Biochemist: How does a small helical protein grip a surface where hydrophobic side chains lie among exposed backbone groups and charges of both signs? That is the problem at this site on a bacterial N-(5'-phosphoribosyl)anthranilate isomerase.

The target sequence is: MHVRVKICGITDAAALRAAVEGGADAVGFVFAGSPRAVIPHVAAALADSLPPYVSPVAVFARPTREELSAVLEVFRPDWIQADFEAEGGVPPRYRSRFLPVFRARPGIEEEVERYLGASPPAGGAFVLDGPVSGSGEPVDWETASRLARRAPLVLAGGLTPENVGEAIRTVRPYAVDVSSGVESEPGRKDPAKIAAFLEAVREAERELRGEQA

The starting minibinder, 66 residues long, is: MSREDLMLPDEEAEELFRHLVEWARENGITDPEDLEKVIEQMRSFVPPDKLERYRRRFFREMRRAR

The predicted pose of the binder on its target:
């Protein structure tokens, strides 16, 4: 089993370097009001240093069409990640490169199932996150496990180096996405926690491969 | 990649600084702690002594009338 990793909320070179050197598949730059927000020019400058096969992701909550346009004039991400409710504002060139976020709440499983029933792009890939953007609140892993069998689920919300192994064993997600769980304080990434998170993911992968032998 | 790989020449650092000022003004950012979060975004692109000079300039610029 292989689990992709995104390190979200990158604001400086040390965090970016730790993510890249630790083997992250993607890095996120946040453009919503949060301790992790950056201006588009900083995101672009940091992303220019990325090696091949590490994907820059533009992360929003519920951006207006104007906010999306302003960021995209300067920063050219591989993917846009935002609340599903913002899908209608996504420019045509990103329609197949949009990762909808579904926030944990009563009825979310039915909402995701309706989305998947419409045969969405990217194999139906989506992010399942906690109820409040950027809060770090966890999602129900039993619900996540059921949804992960339906489509490529990116598991977010409350992940840490200490719990991501169990999250992977329980949920079997396509990817894991971490922000506050690898910070020393809100908005400040801790390179050692980033490295520990990535190692914990790799350890869980090795354990699951041994079980399938 | 190293810290030196991201250092900007003076002209490009100045351009980034102006983008930070414009962004803070356009978004109505006035709280000193939030303004500090804006200027701190330069920390990966200039040496610490230049960052301190840009910080002082930034707060002077943001105190001026809009």
């Amino acid at each position: 089993m292989h689990v992709r990793v995104k390190i979200c909320g990158i604001t400086d070179a040390a965090a970016l370097r730790a993510a890249v050197e630790g083997g992250a598949d993607a890095v996120g730059f946040v453009f919503a009001g949060s301790p992790r927000a950056v201006i588009p020019h900083v995101a672009a400058a940091l992303a220019d240093s990325l090696p091949p096969y590490v994907s820059p992701v533009a992360v929003f909550a519920r951006p207006t069409r104007e906010e999306l346009s302003a960021v995209l004039e300067v920063f050219r991400p591989d993917w846009i990640q935002a609340d599903f409710e913002a899908e209608g504002g996504v420019p045509p060139r990103y329609r197949s490169r949009f990762l909808p976020v579904f926030r944990a709440r009563p009825g979310i499983e039915e909402e995701v199932e309706r989305y998947l029933g419409a045969s969405p792009p990217a194999g139906g890939a989506f992010v399942l996150d906690g109820p409040v953007s950027g809060s770090g609140e966890p999602v129900d892993w039993e619900t996540a496990s059921r949804l992960a069998r339906r489509a490529p689920l990116v598991l977010a919300g409350g992940l840490t180096p200490e719990n991501v192994g169990e999250a992977i064993r329980t949920v079997r997600p396509y990817a894991v996405d971490v922000s506050s769980g690898v910070e020393s304080e809100p908005g400040r990434k801790d390179p050692a926690k980033i490295a520990a998170f990535l190692e914990a993911v790799r350890e869980a992968e090795r354990e699951l491969r041994g079980e399938q032998a | 990649m190293s810290r030196e790989d991201l250092m900007l020449p003076d002209e490009e650092a100045e351009e980034l600084f102006r983008h930070l000022v414009e962004w803070a003004r356009e978004n109505g950012i006035t709280d000193p702690e939030d303004l500090e979060k804006v200027i701190e975004q330069m920390r990966s692109f200039v040496p610490p002594d230049k960052l301190e000079r840009y910080r002082r300039r930034f707060f002077r610029e943001m105190r001026r009338a809009r």

Structural biologist: Every structure and binding change here is computed, not measured. The binder's helix 2 lies against target T11 to A13 and residues from V38 to L46, helix 1 meets target I39 and H41, and the N-terminal loop reaches target R17. Each mutant is compared with the parent, the best design so far, and only an improvement replaces it.

Biochemist: Take L6->M + S44->T. Both original residues touch target A13, and S44 hydrogen-bonds to its backbone. Is binding increased, decreased or unchanged?

Structural biologist: Predicted to be essentially unchanged. Binder M6 shifts to target L46 and S49, T44 keeps the serine's contacts, and the binder's M1 backbone gains a hydrogen bond to target R17. Either small hydroxyl side chain seems to fit at 44.

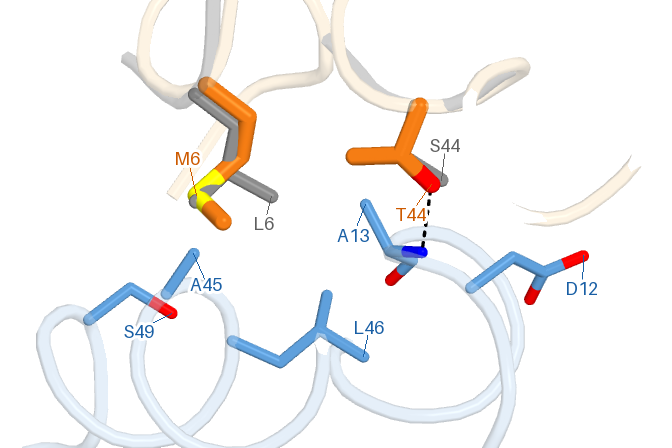
L6->M + S44->T, with old side chains gray, new ones orange, and target residues including A13, L46 and S49 blue. Here and below, any dashes link polar atoms that lie close in one sampled model; the text counts only contacts that most of the models share.

Biochemist: Neither M7 in the binder's loop nor K37 in helix 2 has a steady target contact. Does M7->I + K37->R cost us anything?

Structural biologist: No, it gains predicted binding and becomes the parent. I7 still has no steady contact, while R37 grazes target P35 and P186. The broad guanidinium may suit those proline rings, but the contact is faint and either substitution could be responsible.

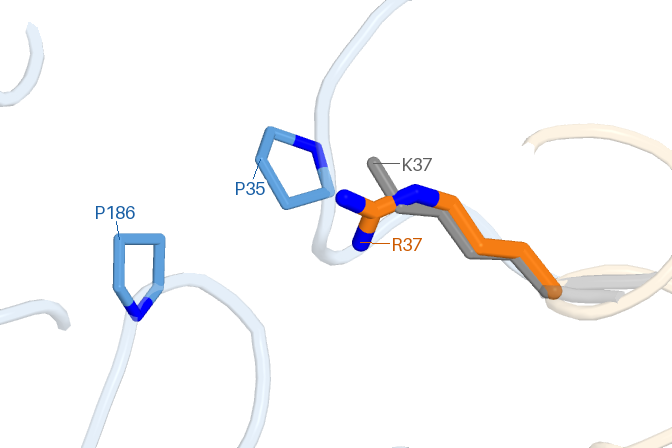
K37->R beside target P35 and P186.

Biochemist: I'm deciding whether to order L6->T + H19->K. Binder L6 rests on target A13, and H19, in helix 1, on target H41. Better or worse than the parent?

Structural biologist: Worse; predicted binding drops. Both positions keep their partners, and binder V38 and Q41 even add contacts, so the contacts don't explain it. Losing leucine's hydrophobic surface or histidine's ring could matter.

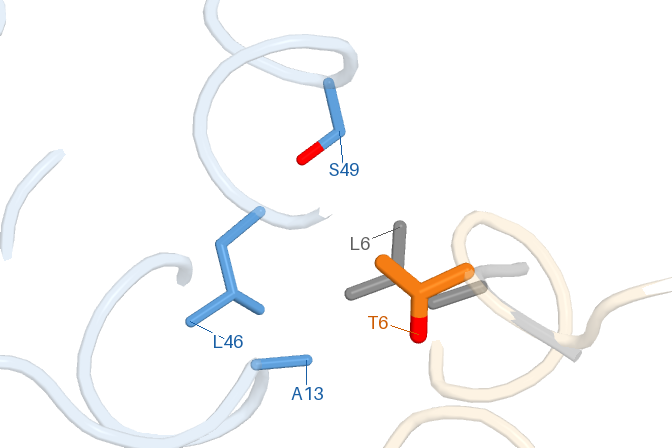
L6->T near target A13, L46 and S49.

Biochemist: Is H19->N + Q41->V likely to be harmful? Binder H19 touches target H41, while Q41, in helix 2, lies against target V38 and V42 and hydrogen-bonds to the target's I39 backbone.

Structural biologist: Yes, it's predicted to be very harmful, and no reliable bound arrangement emerges. Valine's side chain cannot make glutamine's hydrogen bond, a plausible cause, though N19 may contribute.

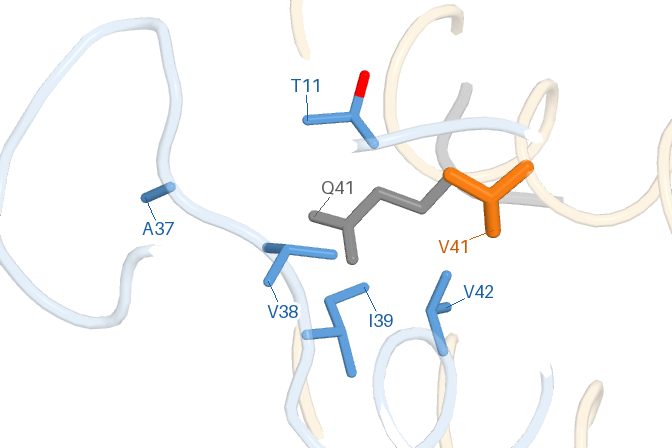
Q41->V with target V38, I39 and V42.

Biochemist: Binder R3 brushes target R17, and S44 bonds to the target's A13 backbone. True or false: R3->S + S44->L would boost affinity.

Structural biologist: False; predicted affinity falls sharply, and the binder cannot be placed with confidence. Unlike serine and threonine, leucine lacks a hydroxyl and may be too bulky so near the backbone, although its effect isn't separated from that of S3.

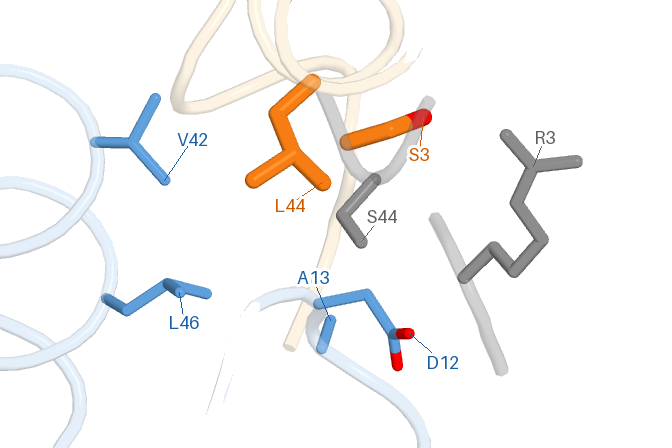
R3->S + S44->L with target D12, A13, V42 and L46.

Biochemist: Binder W23, in helix 1, leans on target I39, while E52, in helix 3, has no steady partner. How does W23->Y + E52->R look?

Structural biologist: Unremarkable, with computed binding about level. Y23 still covers target I39, R52 finds no partner, and binder Q41 loses touch with target V42. A smaller aromatic ring seems sufficient.

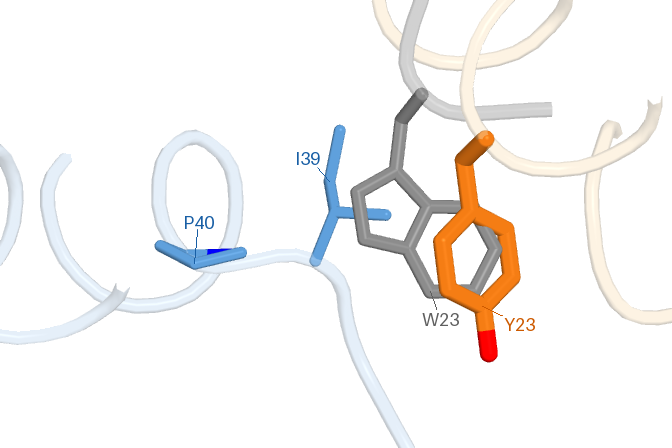
W23->Y beside target I39 and P40.

Biochemist: At the binder's N-terminus, M1 lies against target R17 and S2 just reaches it. How would you classify M1->E + S2->E?

Structural biologist: Predicted binding is decreased. Neither glutamate holds a target contact, although binder W23, V38 and Q41 gain some. An acid might seem a natural partner for arginine, but on a flexible terminus it may prefer water, sacrificing methionine's packing.

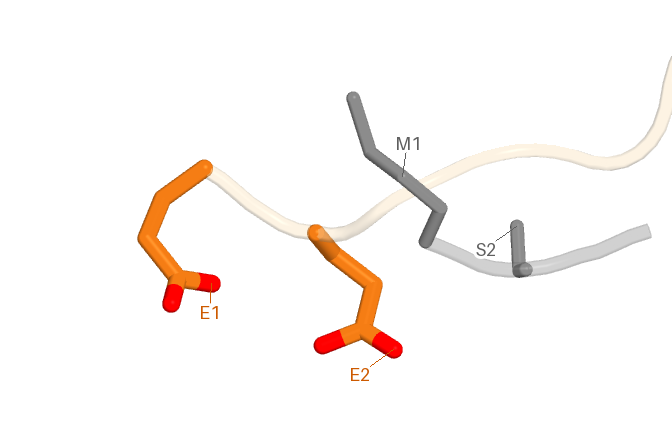
M1->E + S2->E, with the old binder laid onto the new pose and no target residue close enough to draw.

Biochemist: Binder R3 skims target R17, and binder L16, in helix 1, touches target H41. Is there a cost to R3->A + L16->F?

Structural biologist: Yes, a large loss of predicted binding. A3 still skims target R17, and F16 reaches target V42 as well as H41. Binder Q41 gains a hydrogen bond to the target's A37 backbone, while R43 loses its bond to target T11. That hardly explains so large a drop; perhaps the ring disturbs how the helices sit.

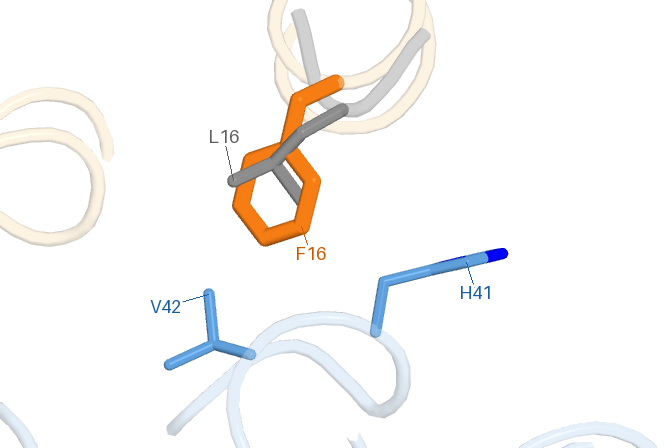
L16->F beside target H41 and V42.

Biochemist: M1->E + Q41->V replaces the methionine on target R17 and the glutamine on target V38, I39 and V42. If I order it, should I expect better or worse binding?

Structural biologist: Far worse, by prediction, with no trustworthy pose. Both mutants containing V41 fare this way, whereas E1 did less harm in its other pairing. That points toward losing the glutamine, without isolating it.

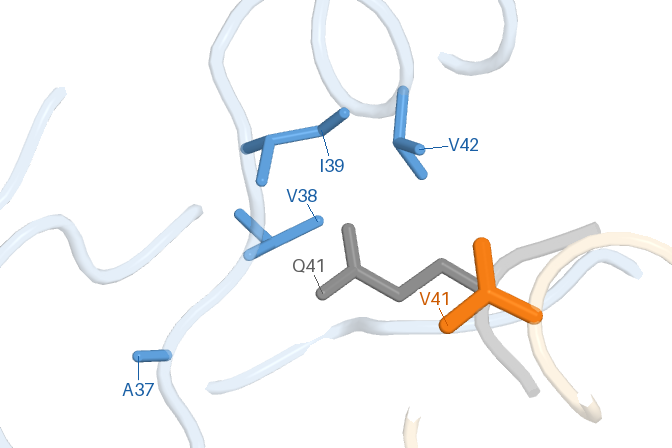
Q41->V with target A37, V38, I39 and V42.

Biochemist: Would R3->Y + Q41->F be harmful? It changes that same glutamine and the arginine that grazes target R17.

Structural biologist: Yes, expected binding is much weaker. Y3 settles on target R17 and F41 on target V38, I39 and V42, but the hydrogen bond to the backbone is gone. Binder R43 also loses target T11 and its salt bridge to D12. Hydrophobic packing apparently cannot replace these polar links.

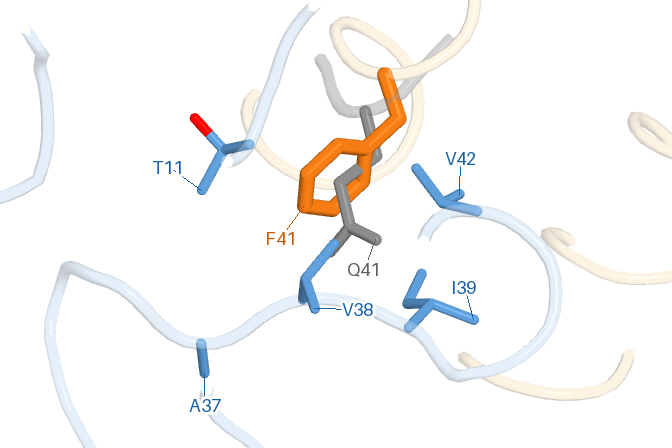
Q41->F among target V38, I39 and V42.

Biochemist: Binder Q41 bonds to the target's I39 backbone, and R43, also in helix 2, engages target T11 and D12 near the like-charged R188. True or false: Q41->R + R43->E would raise affinity.

Structural biologist: False; modelled affinity plunges, and the pose is uncertain. Glutamate could attract target R188 but probably repels D12, and arginine may be too long for the glutamine's place. Either could do the damage.

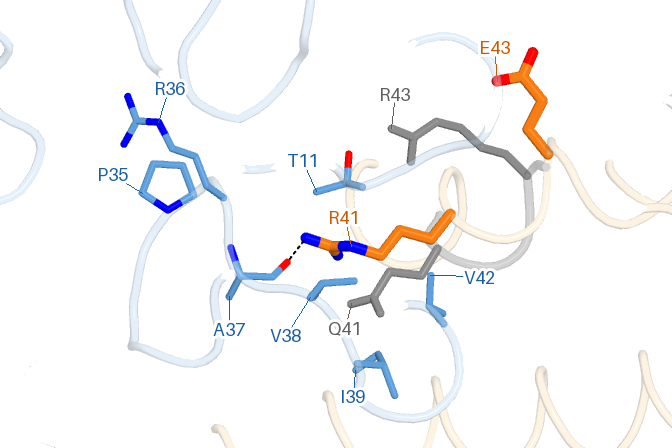
Q41->R + R43->E with target T11, V38, I39 and V42.

Biochemist: How about L20->P + R43->K? Binder L20, in helix 1, touches target I39, and R43 has those links to target T11 and D12.

Structural biologist: Unremarkable; predicted binding holds. P20 still touches target I39, despite proline's tendency to disrupt helices. K43 keeps the salt bridge to target D12 but not the bond to T11, suggesting that charge matters more. New contacts may also compensate: binder W23 with target A37, and binder I29 and D34 with target P35.

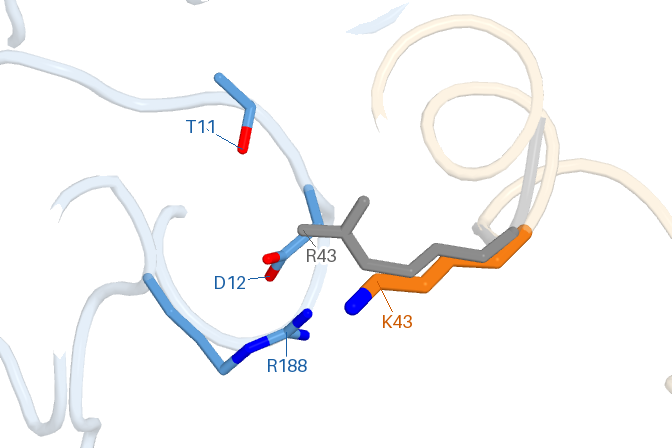
R43->K near target T11, D12 and R188.

Biochemist: Binder R37 lightly touches target P35 and P186, and P47, in the loop after helix 2, has no steady contact. Classify R37->K + P47->G.

Structural biologist: Computed binding is decreased. K37 lets go of the prolines and binder R43 loses target T11 and D12, despite added contacts elsewhere. This fits a benefit from arginine at 37, but glycine could equally loosen the end of the helix.

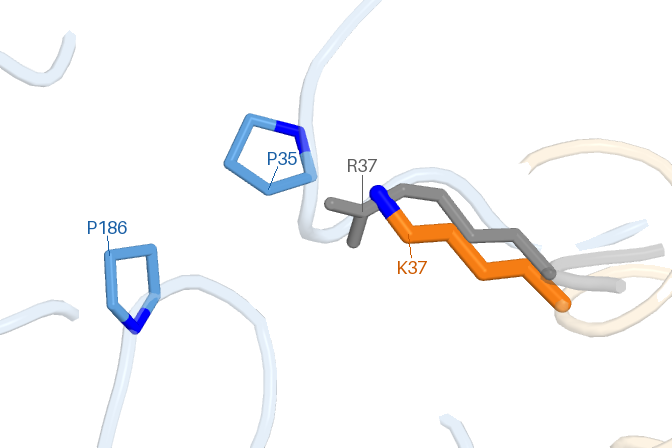
R37->K with target P35 and P186.

Biochemist: Does L6->I + N27->H cost anything? Binder L6 sits on target A13, and N27, in helix 1, makes no lasting contact.

Structural biologist: No cost; predicted binding holds, and the parent stays. I6 keeps target A13, and H27 picks up nothing. Isoleucine presumably offers much the same hydrophobic surface as leucine.

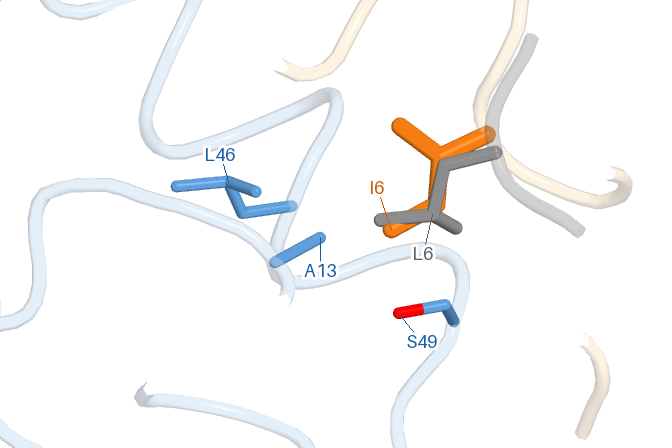
L6->I near target A13, L46 and S49.

Biochemist: I'm considering L20->S + E40->D. Binder L20 contacts target I39, and E40, in helix 2, forms a salt bridge with target R188. Better or worse?

Structural biologist: Better; predicted binding improves, making this the parent. D40 keeps the salt bridge. S20 only brushes target I39, while binder W23 spreads onto target A37, V38 and P40. Serine may give the ring room to settle, or the shorter acid may hold its partner better.

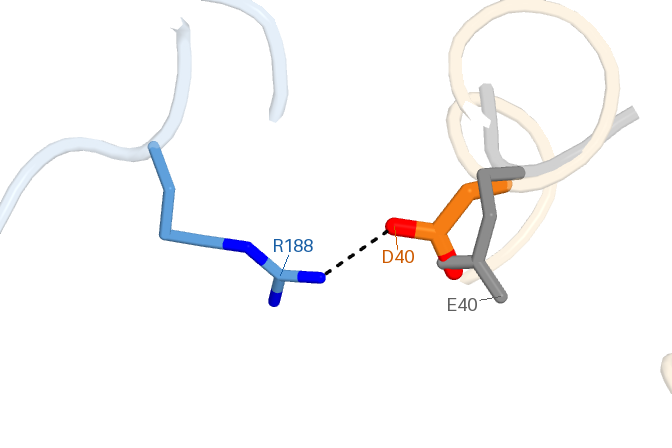
E40->D beside target R188.

Biochemist: Is L8->P + R66->Q likely to hurt? Both lie in the binder's terminal loops, without steady target contacts.

Structural biologist: Yes, predicted binding weakens. Neither new residue engages the target, and binder R43 now presses against target R188. The contacts give no clear explanation, though proline could reshape the N-terminal loop.

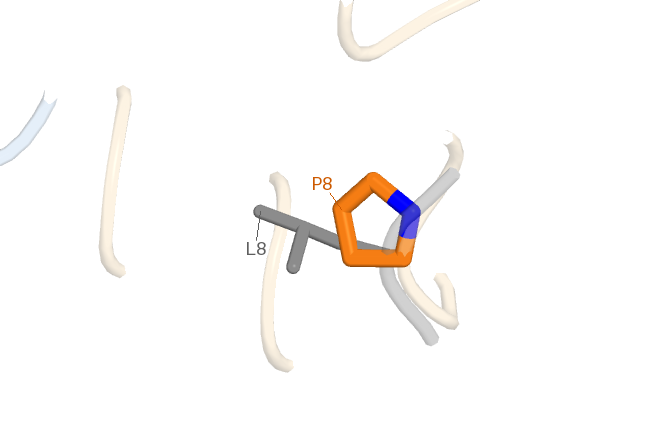
L8->P, with no target residue close enough to draw.

Biochemist: Binder R43 pairs with target D12, and S44 with the target's A13 backbone. True or false: R43->K + S44->M would boost affinity.

Structural biologist: False; predicted affinity drops steeply, leaving no dependable pose. Since K43 is tolerated in another mutant, suspicion falls on M44, which, like leucine, adds bulk and removes the hydroxyl.

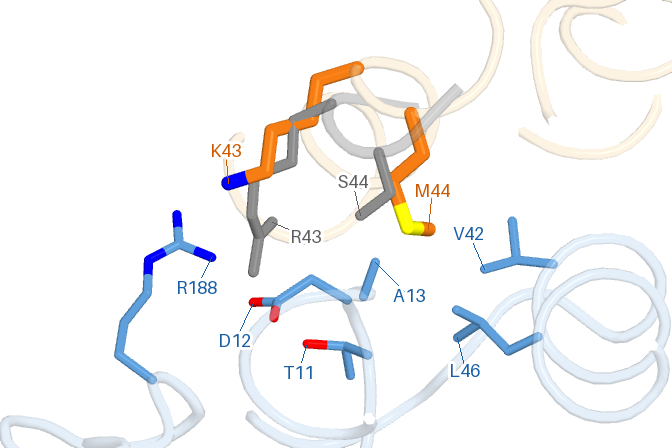
R43->K + S44->M with target D12, A13 and R188.

Biochemist: How does W23->Y + R43->K look? Binder W23 now covers target A37 through P40, and R43 pairs with target D12 near R188.

Structural biologist: Promising: predicted binding improves, and both substitutions are kept. Y23 touches just target I39 and P40, and K43 retains the salt bridge, still near target R188. The contacts don't explain the gain. Each substitution also appears in a neutral mutant, so the benefit may depend on their pairing or on binder S20 and D40.

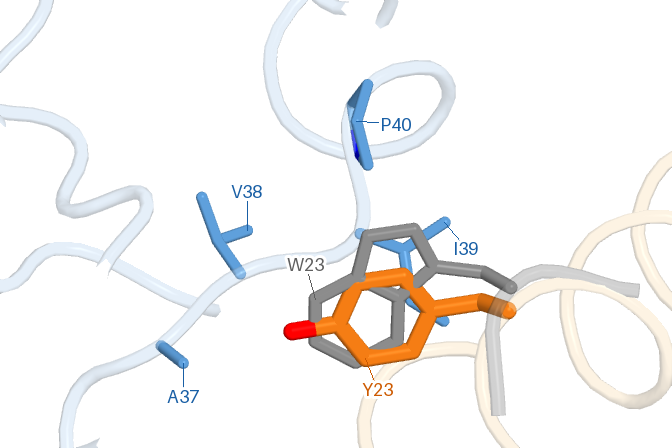
W23->Y beside target A37, V38, I39 and P40.

Biochemist: Which design is best overall?

Structural biologist: That one, predicted to bind far better than the start, with a confidently modelled interface. It carries M7->I + L20->S + W23->Y + K37->R + E40->D + R43->K.

Its sequence is: MSREDLILPDEEAEELFRHSVEYARENGITDPEDLERVIDQMKSFVPPDKLERYRRRFFREMRRAR

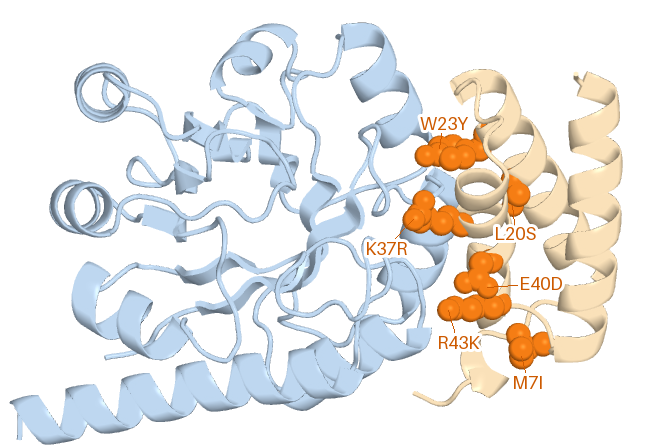
The whole final complex, with the target pale blue, the binder pale orange, and side chains that differ from the start as orange spheres.

Biochemist: So what does this target want from a binder?

Structural biologist: The predictions favor well-placed polar groups on helix 2: glutamine at 41 for the backbone of target A37 and I39, serine or threonine at 44 for the backbone of target A13, and a positive charge at 43 for target D12. Beside them, binder F45 covers target V42, A45 and L46, though no mutant tests it.

Around that core, they favor an aromatic ring at 23 over target I39 and P40, arginine at 37 near target P35, and serine at 20 together with aspartate at 40. The best design also keeps its L16 and H19 against target H41, methionine at 1 on target R17, and a hydrophobic residue at 6.

Because the substitutions come in pairs, individual blame is an inference. Still, the predictions argue most against replacing binder Q41 or putting bulk at 44, and more tentatively against acids at 43 or the N-terminus and phenylalanine at 16.